The starting design is an antibody Fv, a paired heavy and light chain, modelled against a carrier domain-containing protein from Saccharothrix. All structures here are computed, and every statement about binding is a prediction drawn from the modelled interface, not a measurement.

Target sequence: MGTTPSPAELAGLISRCTGVAVTDRQLADPTTTFSDLGIDSLGLMGVLAELKRSHGVHRDVEMNTEHTPRELLAVLGQEVAR

Starting design: VH: EVQLVESGGGLVQPGGSLRLSCAASGYTIETYFNNWVRQAPGKGLEWVGMIQDDYGILRYNQKFKDRFTISVDKSKNTLYLQMNSLRAEDTAVYYCARSMADYNPFIFAYWGQGTLVTVSS VL: DIQMTQSPSSLSASVGDRVTITCRASKTVYSELAWYQQKPGKAPKLLIYSASTLQSGVPSRFSGSGSGTDFTLTISSLQPEDFATYYCQQYYSNSPTFGQGTKVEIK

Modelled complex:
Amino acid sequence: MGTTPSPAELAGLISRCTGVAVTDRQLADPTTTFSDLGIDSLGLMGVLAELKRSHGVHRDVEMNTEHTPRELLAVLGQEVAR
Amino acid sequence: EVQLVESGGGLVQPGGSLRLSCAASGYTIETYFNNWVRQAPGKGLEWVGMIQDDYGILRYNQKFKDRFTISVDKSKNTLYLQMNSLRAEDTAVYYCARSMADYNPFIFAYWGQGTLVTVSS
Amino acid sequence: DIQMTQSPSSLSASVGDRVTITCRASKTVYSELAWYQQKPGKAPKLLIYSASTLQSGVPSRFSGSGSGTDFTLTISSLQPEDFATYYCQQYYSNSPTFGQGTKVEIK
Repeated sequence: MGTTPSPAELAGLISRCTGVAVTDRQLADPTTTFSDLGIDSLGLMGVLAELKRSHGVHRDVEMNTEHTPRELLAVLGQEVAR
Repeated sequence: EVQLVESGGGLVQPGGSLRLSCAASGYTIETYFNNWVRQAPGKGLEWVGMIQDDYGILRYNQKFKDRFTISVDKSKNTLYLQMNSLRAEDTAVYYCARSMADYNPFIFAYWGQGTLVTVSS
Repeated sequence: DIQMTQSPSSLSASVGDRVTITCRASKTVYSELAWYQQKPGKAPKLLIYSASTLQSGVPSRFSGSGSGTDFTLTISSLQPEDFATYYCQQYYSNSPTFGQGTKVEIK
């Protein structure tokens, strides 16, 4: 079973995967994009791959740097339709 | 199964207001991305806006200049579109749509049947 | 906003024909493109997402291809039930936009 990371866990994961220092406070703003944080497409791909490994996310999430980390949290927190 | 049913459409005069409802079943409306999409008679599709209520995410097509407001009432499992200062060009069938789970906010996998709004003198 | 331009605006074809509809984006949308079918008086139905991934329950005669700015929906052998208007839609940006539609009529 996959689990939804907390904002603090996601911030830490982003920081480790991309080298961009990100805090959970920066993720609270639903309008701040990955691009606004200085995360490029390759960095985001690494974040998504690590979420698959570390949090049991078994679904293919289709996000890009124009999306926000808060949107990513929301996608991960959705109930799976039967 | 996922089902969406729009209601509240009808005839309204220019400058008037109307609230559309979208009753959802088969899923918890506040946990998913829900969208409004409209279609003027004989015309194509136009995205109006989106809400993900649990995470406080709201996005609107800027074309509407803050005339439209999207909200959720989770006790009724219902999505709303409040439309103010209506114009003739707002005449359309309004659809609610739920995004594909676990993919992207804007892949519209489930649709209601639509409700017609006519803005006319 | 990213503009999506479809062509042709309409076409007529016979049952069994191969039909091709194109969609061009004003900026790259990579592969974040969906195709919808809409029959008269009905809501749109998702056919394809991620440019080429067929939605569950959609007949295999439908296929999608392309990336970047140029995309194609193909119906390999047109059936009478395929009379409809088809729309492409980008979901790369945070303001999704649709093409103007292509009406397919069966002769």

Residues are numbered sequentially along each chain. Antibody residues are marked heavy or light.

The Fv sits across a target helix and the loop leading into it. Heavy CDR-H1 and CDR-H2 cover the helical stretch from R70 to Q78. CDR-H3 lies along the target loop from R59 to H67, where the light chain joins it around E62, N64 and E66. Salt bridges link heavy R59 to target E71 and heavy D102 to target R59.

## Heavy F33I

Heavy F33, in CDR-H1, rests against target E71, A74, V75 and Q78. Is F33I tolerated without loss of predicted affinity?

No, predicted affinity is lost, and the starting design remains the running best. The variant has no reliable pose, so its contacts are unknown. Isoleucine is hydrophobic too, but its short, branched side chain probably cannot cover the helix as a flat ring does.

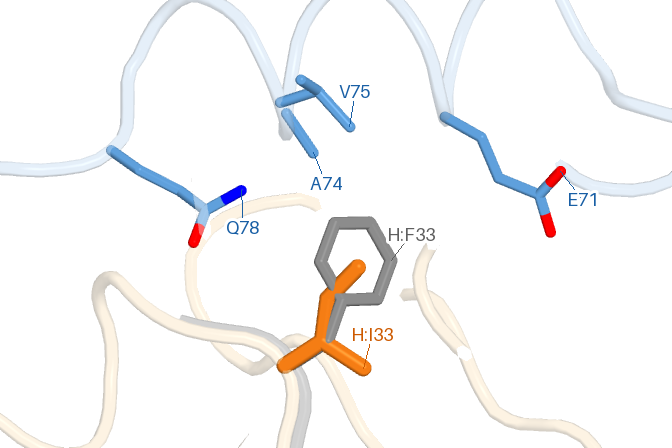
Heavy F33I laid onto the earlier design's pose near target E71, A74, V75 and Q78, with the old side chain gray, the new one orange and target residues blue. Only one of the repeated predictions is pictured each time, with dashes for its possible hydrogen bonds; the discussion ignores those that don't recur across predictions.

## Heavy Y32R

Heavy Y32, next door, lies against target Q78 and E79 and hydrogen bonds to the E79 backbone. Suppose Y32R were present. Would the Fv be predicted to become a poorer binder?

Yes, a poorer one in the model, and the mutation is dropped. No convincing placement emerges. Arginine could in principle pair with target E79, but the tyrosine ring's packing may be worth more than that chance.

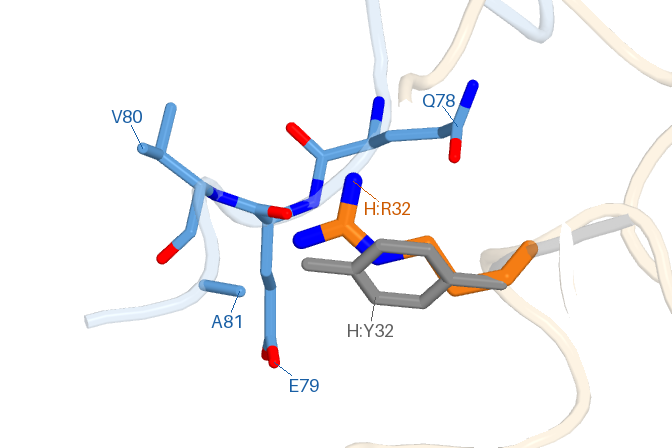
Heavy Y32R laid onto the earlier design's pose beside target Q78, E79, V80 and A81.

## Heavy Y103K

Heavy Y103, in CDR-H3, leans on target D60 and E62 and shares a backbone hydrogen bond with E62. Could Y103K give the Fv a tighter predicted hold on the target?

Yes, the computed hold is tighter, and this variant becomes the running best. Heavy K103 forms salt bridges with both acidic residues, packs against E62 and hydrogen bonds to the D60 backbone. Nearby, heavy D102 gains backbone hydrogen bonds to target E62 and Q78, while heavy N104, light S50 and light Y91 lose their hydrogen bonds to E62. A positive side chain likely suits this acidic loop well enough to outweigh those losses.

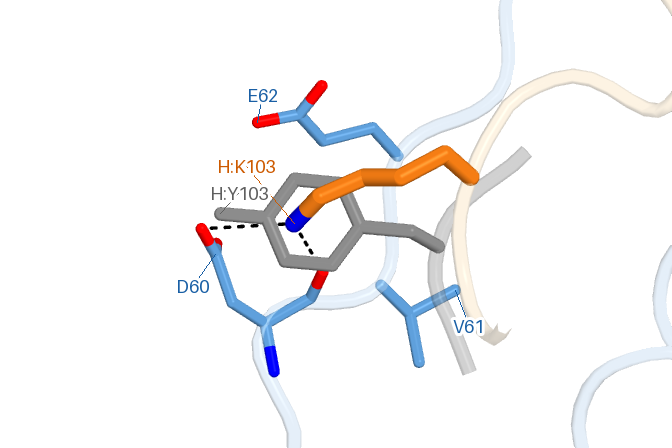
Heavy Y103K beside target D60, V61 and E62.

## Heavy F106T

Heavy F106, further along CDR-H3, only grazes target H67. True or false: F106T would boost predicted affinity.

False; predicted affinity stays about level, and the running best is unchanged. Threonine makes no lasting contact with the target, though heavy T28 picks up a hydrogen bond to target E79. The ring apparently adds little to the interface.

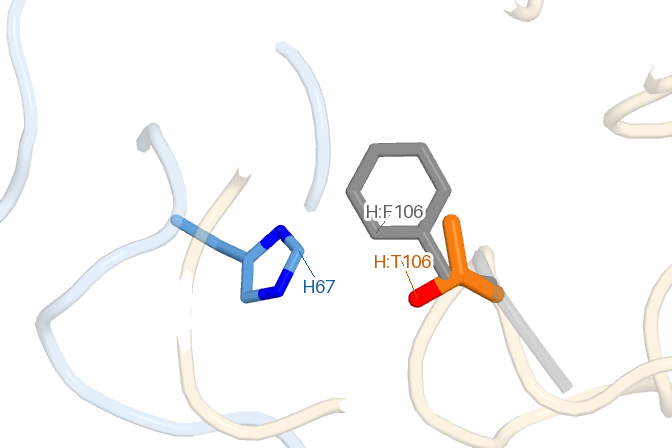
Heavy F106T near target H67.

## Heavy G56P

Heavy G56, in CDR-H2, just brushes target P30. Can G56P be made without costing predicted affinity?

No, predicted affinity falls, so glycine stays. The model cannot place this variant with confidence. Glycine allows backbone angles that proline forbids, so the mutation may distort the turn between heavy Y55 and I57, both of which rest on the target helix.

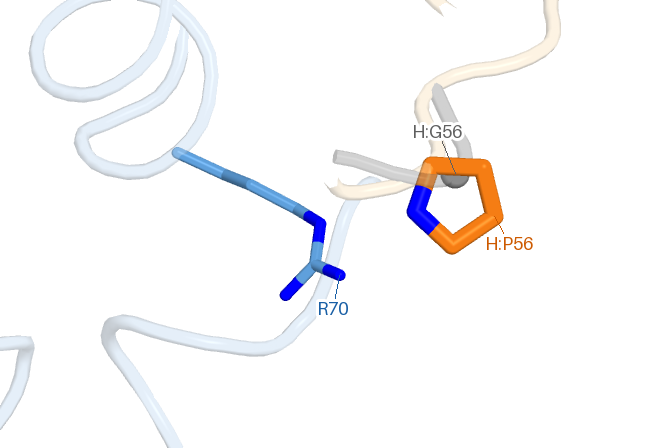
Heavy G56P near target R70.

## Heavy R59S

In the running best, heavy R59 of CDR-H2 forms a salt bridge with target E71 and hydrogen bonds to the backbone of target P30. Suppose it became serine, in R59S. Would the modelled binding be poorer?

Yes, poorer binding is predicted, and the variant is set aside. It yields no trustworthy pose. Serine is short and uncharged, so it presumably leaves target E71 without its charge partner.

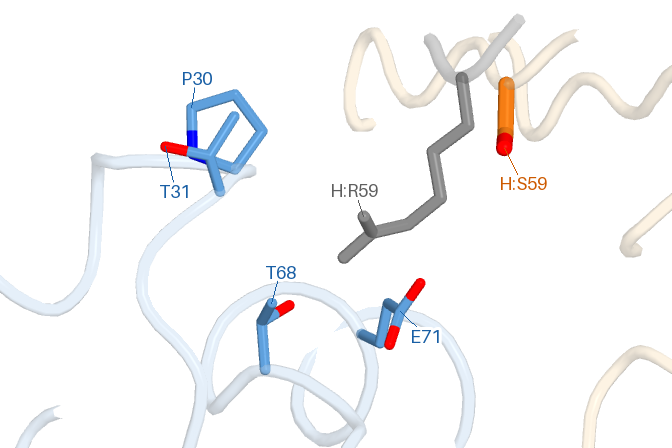
Heavy R59S with target P30, T31, T68 and E71.

## Heavy R59K

The same heavy arginine still bridges to target E71 and bonds to the P30 backbone. Could R59K tighten the predicted hold?

No, the computed hold stays similar, and the running best keeps arginine. Lysine preserves the salt bridge with target E71 but gives up the bond to P30. Read alongside serine, this suggests that a long, positive side chain is what matters and that the P30 bond is dispensable.

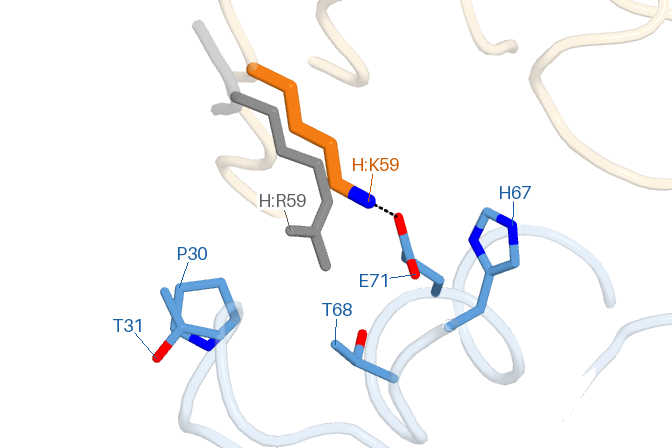
Heavy R59K with target P30, T31, H67, T68 and E71.

## Heavy Q52R + Y55T

In CDR-H2, heavy Q52 touches target A74. Heavy Y55 lies across target R70, L73 and A74, hydrogen bonding to R70 through its own backbone and also to the backbone of L73. True or false: Q52R + Y55T would raise predicted affinity.

False; predicted affinity drops sharply, and neither mutation is kept. There is no dependable pose to inspect. Threonine removes a large packing surface, and arginine brings bulk and charge next to the small target A74. Either could hurt, and this variant cannot separate them.

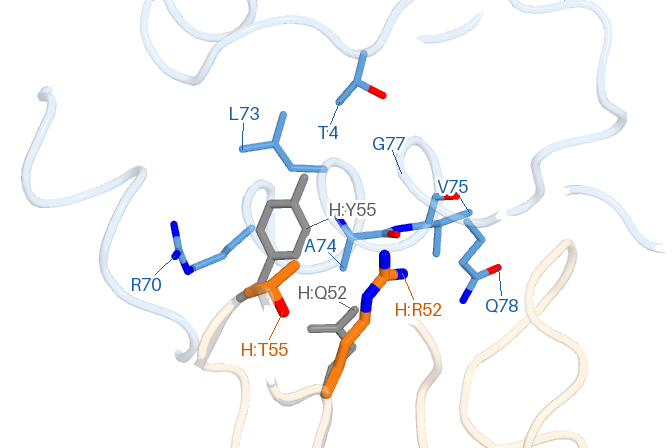
Heavy Q52R + Y55T laid onto the earlier design's pose among target T4, R70, L73, A74, V75, G77 and Q78.

## Heavy Y55L

Heavy Y55, with its packing and hydrogen bonds along target R70, L73 and A74, now changes alone. Is Y55L tolerated with predicted affinity intact?

No, much of the predicted affinity is lost, and tyrosine stays. Again the model finds no settled placement. Leucine is hydrophobic but lacks both the flat ring and the hydroxyl, and either may be needed. Losing this tyrosine could account for the previous result, though the effect of Q52R alone remains unknown.

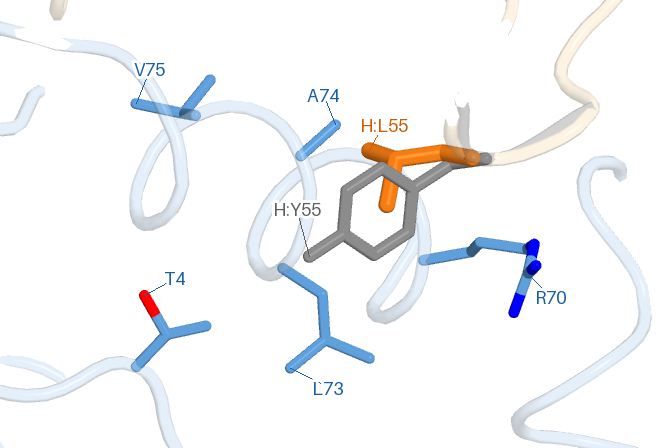
Heavy Y55L laid onto the earlier design's pose among target T4, R70, L73, A74 and V75.

## Light N94T

Light N94, in CDR-L3, hydrogen bonds to the backbone of target E66. Suppose N94T were present. Would the Fv be expected to bind more poorly?

No, it is predicted to bind better, and N94T joins Y103K in the running best. Threonine trades the hydrogen bond for packing against target E66 and H67. Heavy P105 also gains contact with target M63, while heavy N104 comes away from H67. A compact side chain with a methyl group may fit this part of the loop more snugly than an amide.

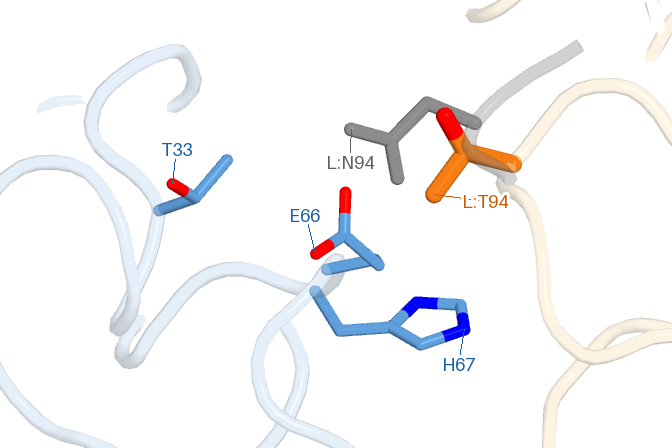
Light N94T with target T33, E66 and H67.

## Light S95P

Light S95, the next residue in CDR-L3, has no persistent contact with the target. Could S95P give a firmer predicted grip?

No, the computed grip is looser, and serine stays. Proline makes no steady contact either. Light T94 loses its packing on target H67, while heavy N104 gains contact with H67 and a backbone hydrogen bond to target E62. These mixed changes do not clearly explain the loss, though proline may reshape CDR-L3 and shift its neighbor.

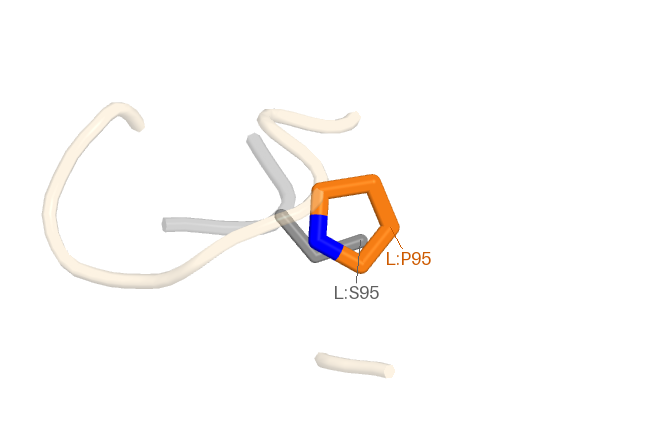
Light S95P, with no target residue close enough to be drawn.

## Heavy F33M

At this stage heavy F33 presses on target E71, A74 and V75. True or false: F33M would improve predicted affinity.

False; predicted affinity goes down steeply, and the mutation is discarded. The variant cannot be positioned reliably. Methionine is nearly as large as phenylalanine but slim and flexible. Together with isoleucine, it suggests that hydrophobicity alone is not enough here.

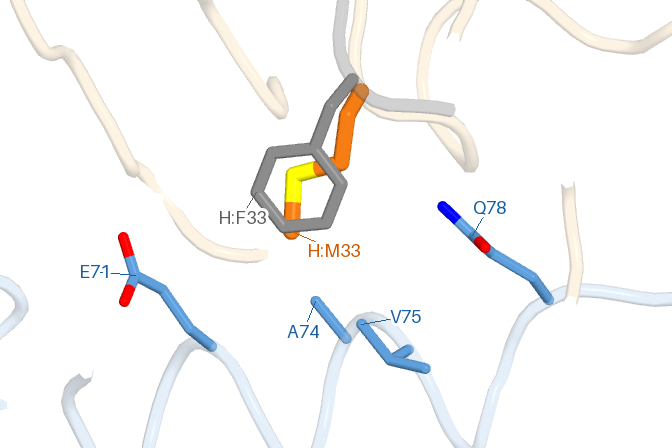
Heavy F33M with target E71, A74, V75 and Q78.

## Heavy P105L

Heavy P105, in CDR-H3, sits against target M63 and H67. Is P105L tolerated without loss of predicted affinity?

Yes, and predicted affinity even improves, so P105L is added to the running best. Leucine keeps the contact with target H67 and exchanges M63 for E71, while heavy M100 settles against target R59. The longer side chain probably fills space between the target's loop and helix, and removing proline may also let CDR-H3 adjust.

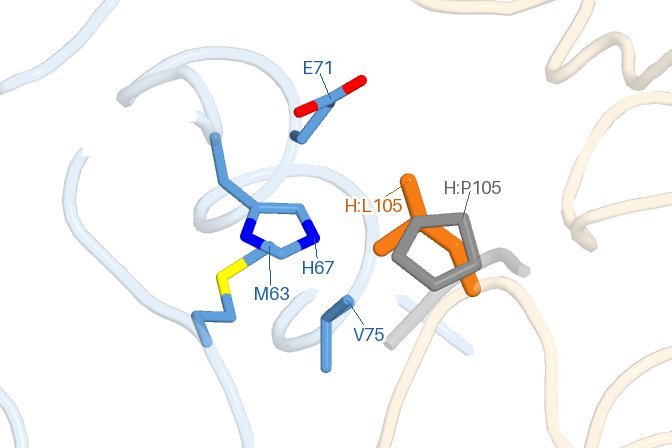
Heavy P105L with target M63, H67, E71 and V75.

## Heavy F33G

Heavy F33 now covers target A74, V75 and Q78. Suppose F33G removed its side chain. Would predicted binding suffer?

Yes, the model makes this a much poorer binder, and phenylalanine is retained. No credible pose results. Glycine would leave this patch of helix uncovered and could loosen CDR-H1. All the replacements tried here point to a need for the ring.

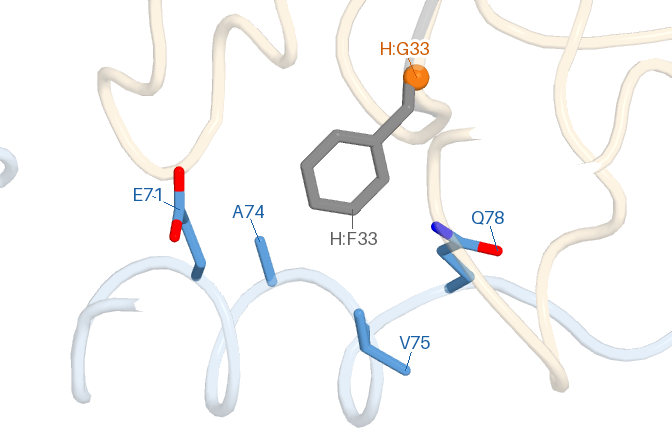
Heavy F33G laid onto the earlier design's pose near target E71, A74, V75 and Q78.

## Heavy K103E

Heavy K103 packs along target R59, D60 and E62, hydrogen bonds to the D60 and E62 backbones, and forms a salt bridge with E62. Could K103E give a tighter predicted hold?

No, the computed hold is far looser, and lysine stays. Glutamate keeps only the backbone bond to target E62 and puts a negative charge beside that acidic side chain. Heavy M100 and A101 lose touch with target R59, although heavy D102 moves against it. Lysine is predicted to beat tyrosine, and glutamate falls far below lysine, so charge is the likely explanation.

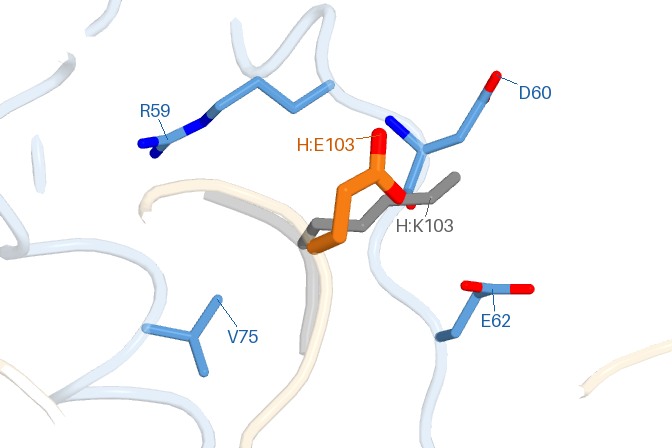
Heavy K103E with target R59, D60, E62 and V75.

## Heavy D102G + N104S

These CDR-H3 positions flank heavy K103. Heavy D102 packs against and hydrogen bonds to target H58, and its backbone bonds to target Q78. Heavy N104 hydrogen bonds to the backbone of target E62. True or false: D102G + N104S would boost predicted affinity.

True, predicted affinity goes up, and both mutations enter the running best. Glycine keeps the backbone bond to target Q78, and serine keeps the bond to the E62 backbone. The H58 contacts disappear, heavy Y32 lets go of target E79, and heavy K103 loses its salt bridge with E62, so the contacts do not explain the gain. Smaller side chains may ease the loop's fit, or removing an acid may help near an acidic surface. Neither mutation can be credited alone.

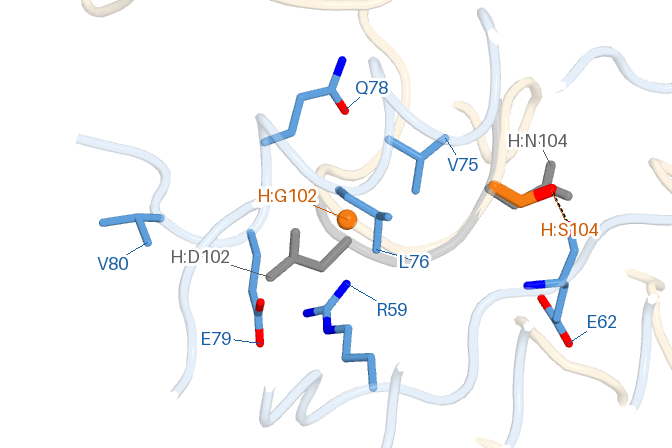
Heavy D102G + N104S with target R59, E62, V75, L76, Q78, E79 and V80.

## What the predictions favor

The best design overall carries heavy D102G + Y103K + N104S + P105L and light N94T. It is predicted to bind far better than the starting design, and its interface is modelled with confidence.

Final design: VH: EVQLVESGGGLVQPGGSLRLSCAASGYTIETYFNNWVRQAPGKGLEWVGMIQDDYGILRYNQKFKDRFTISVDKSKNTLYLQMNSLRAEDTAVYYCARSMAGKSLFIFAYWGQGTLVTVSS VL: DIQMTQSPSSLSASVGDRVTITCRASKTVYSELAWYQQKPGKAPKLLIYSASTLQSGVPSRFSGSGSGTDFTLTISSLQPEDFATYYCQQYYSTSPTFGQGTKVEIK

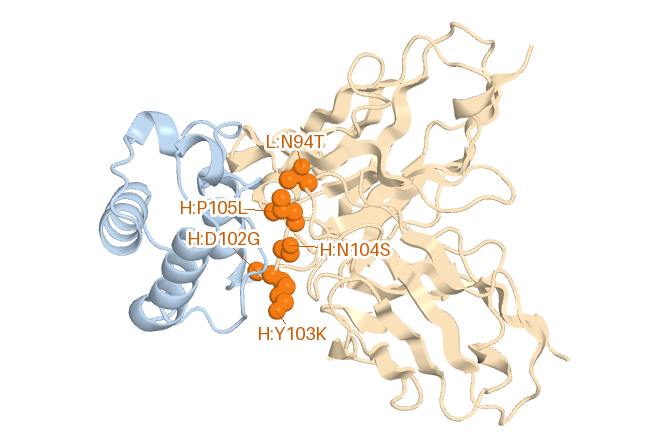
The whole final complex, with the target pale blue, the binder pale orange and side chains that differ from the start as orange spheres.

On the target helix, the predictions favor aromatic rings: heavy F33 over A74, V75 and Q78, heavy Y55 over R70, L73 and A74, and heavy Y32 against Q78. Target E71 is best met by a long, positive side chain at heavy 59, either arginine or lysine.

Along the target loop, they favor lysine at heavy 103 beside D60 and E62, although the final model holds it by packing and backbone bonds without a salt bridge. Glycine and serine, tested only together, suit the flanking positions. Leucine at heavy 105 spans target H67 and E71, and threonine at light 94 packs against E66. Light S50, Y91 and Y92 add hydrogen bonds to target E62 and N64, though they were never varied. Heavy 106 can give up its ring at little predicted cost.

The predictions argue against replacing the rings that face the helix, removing the positive charge at heavy 59, or placing an acid at heavy 103. They also disfavor proline at heavy 56 and light 95, even though the original residues there scarcely meet the target.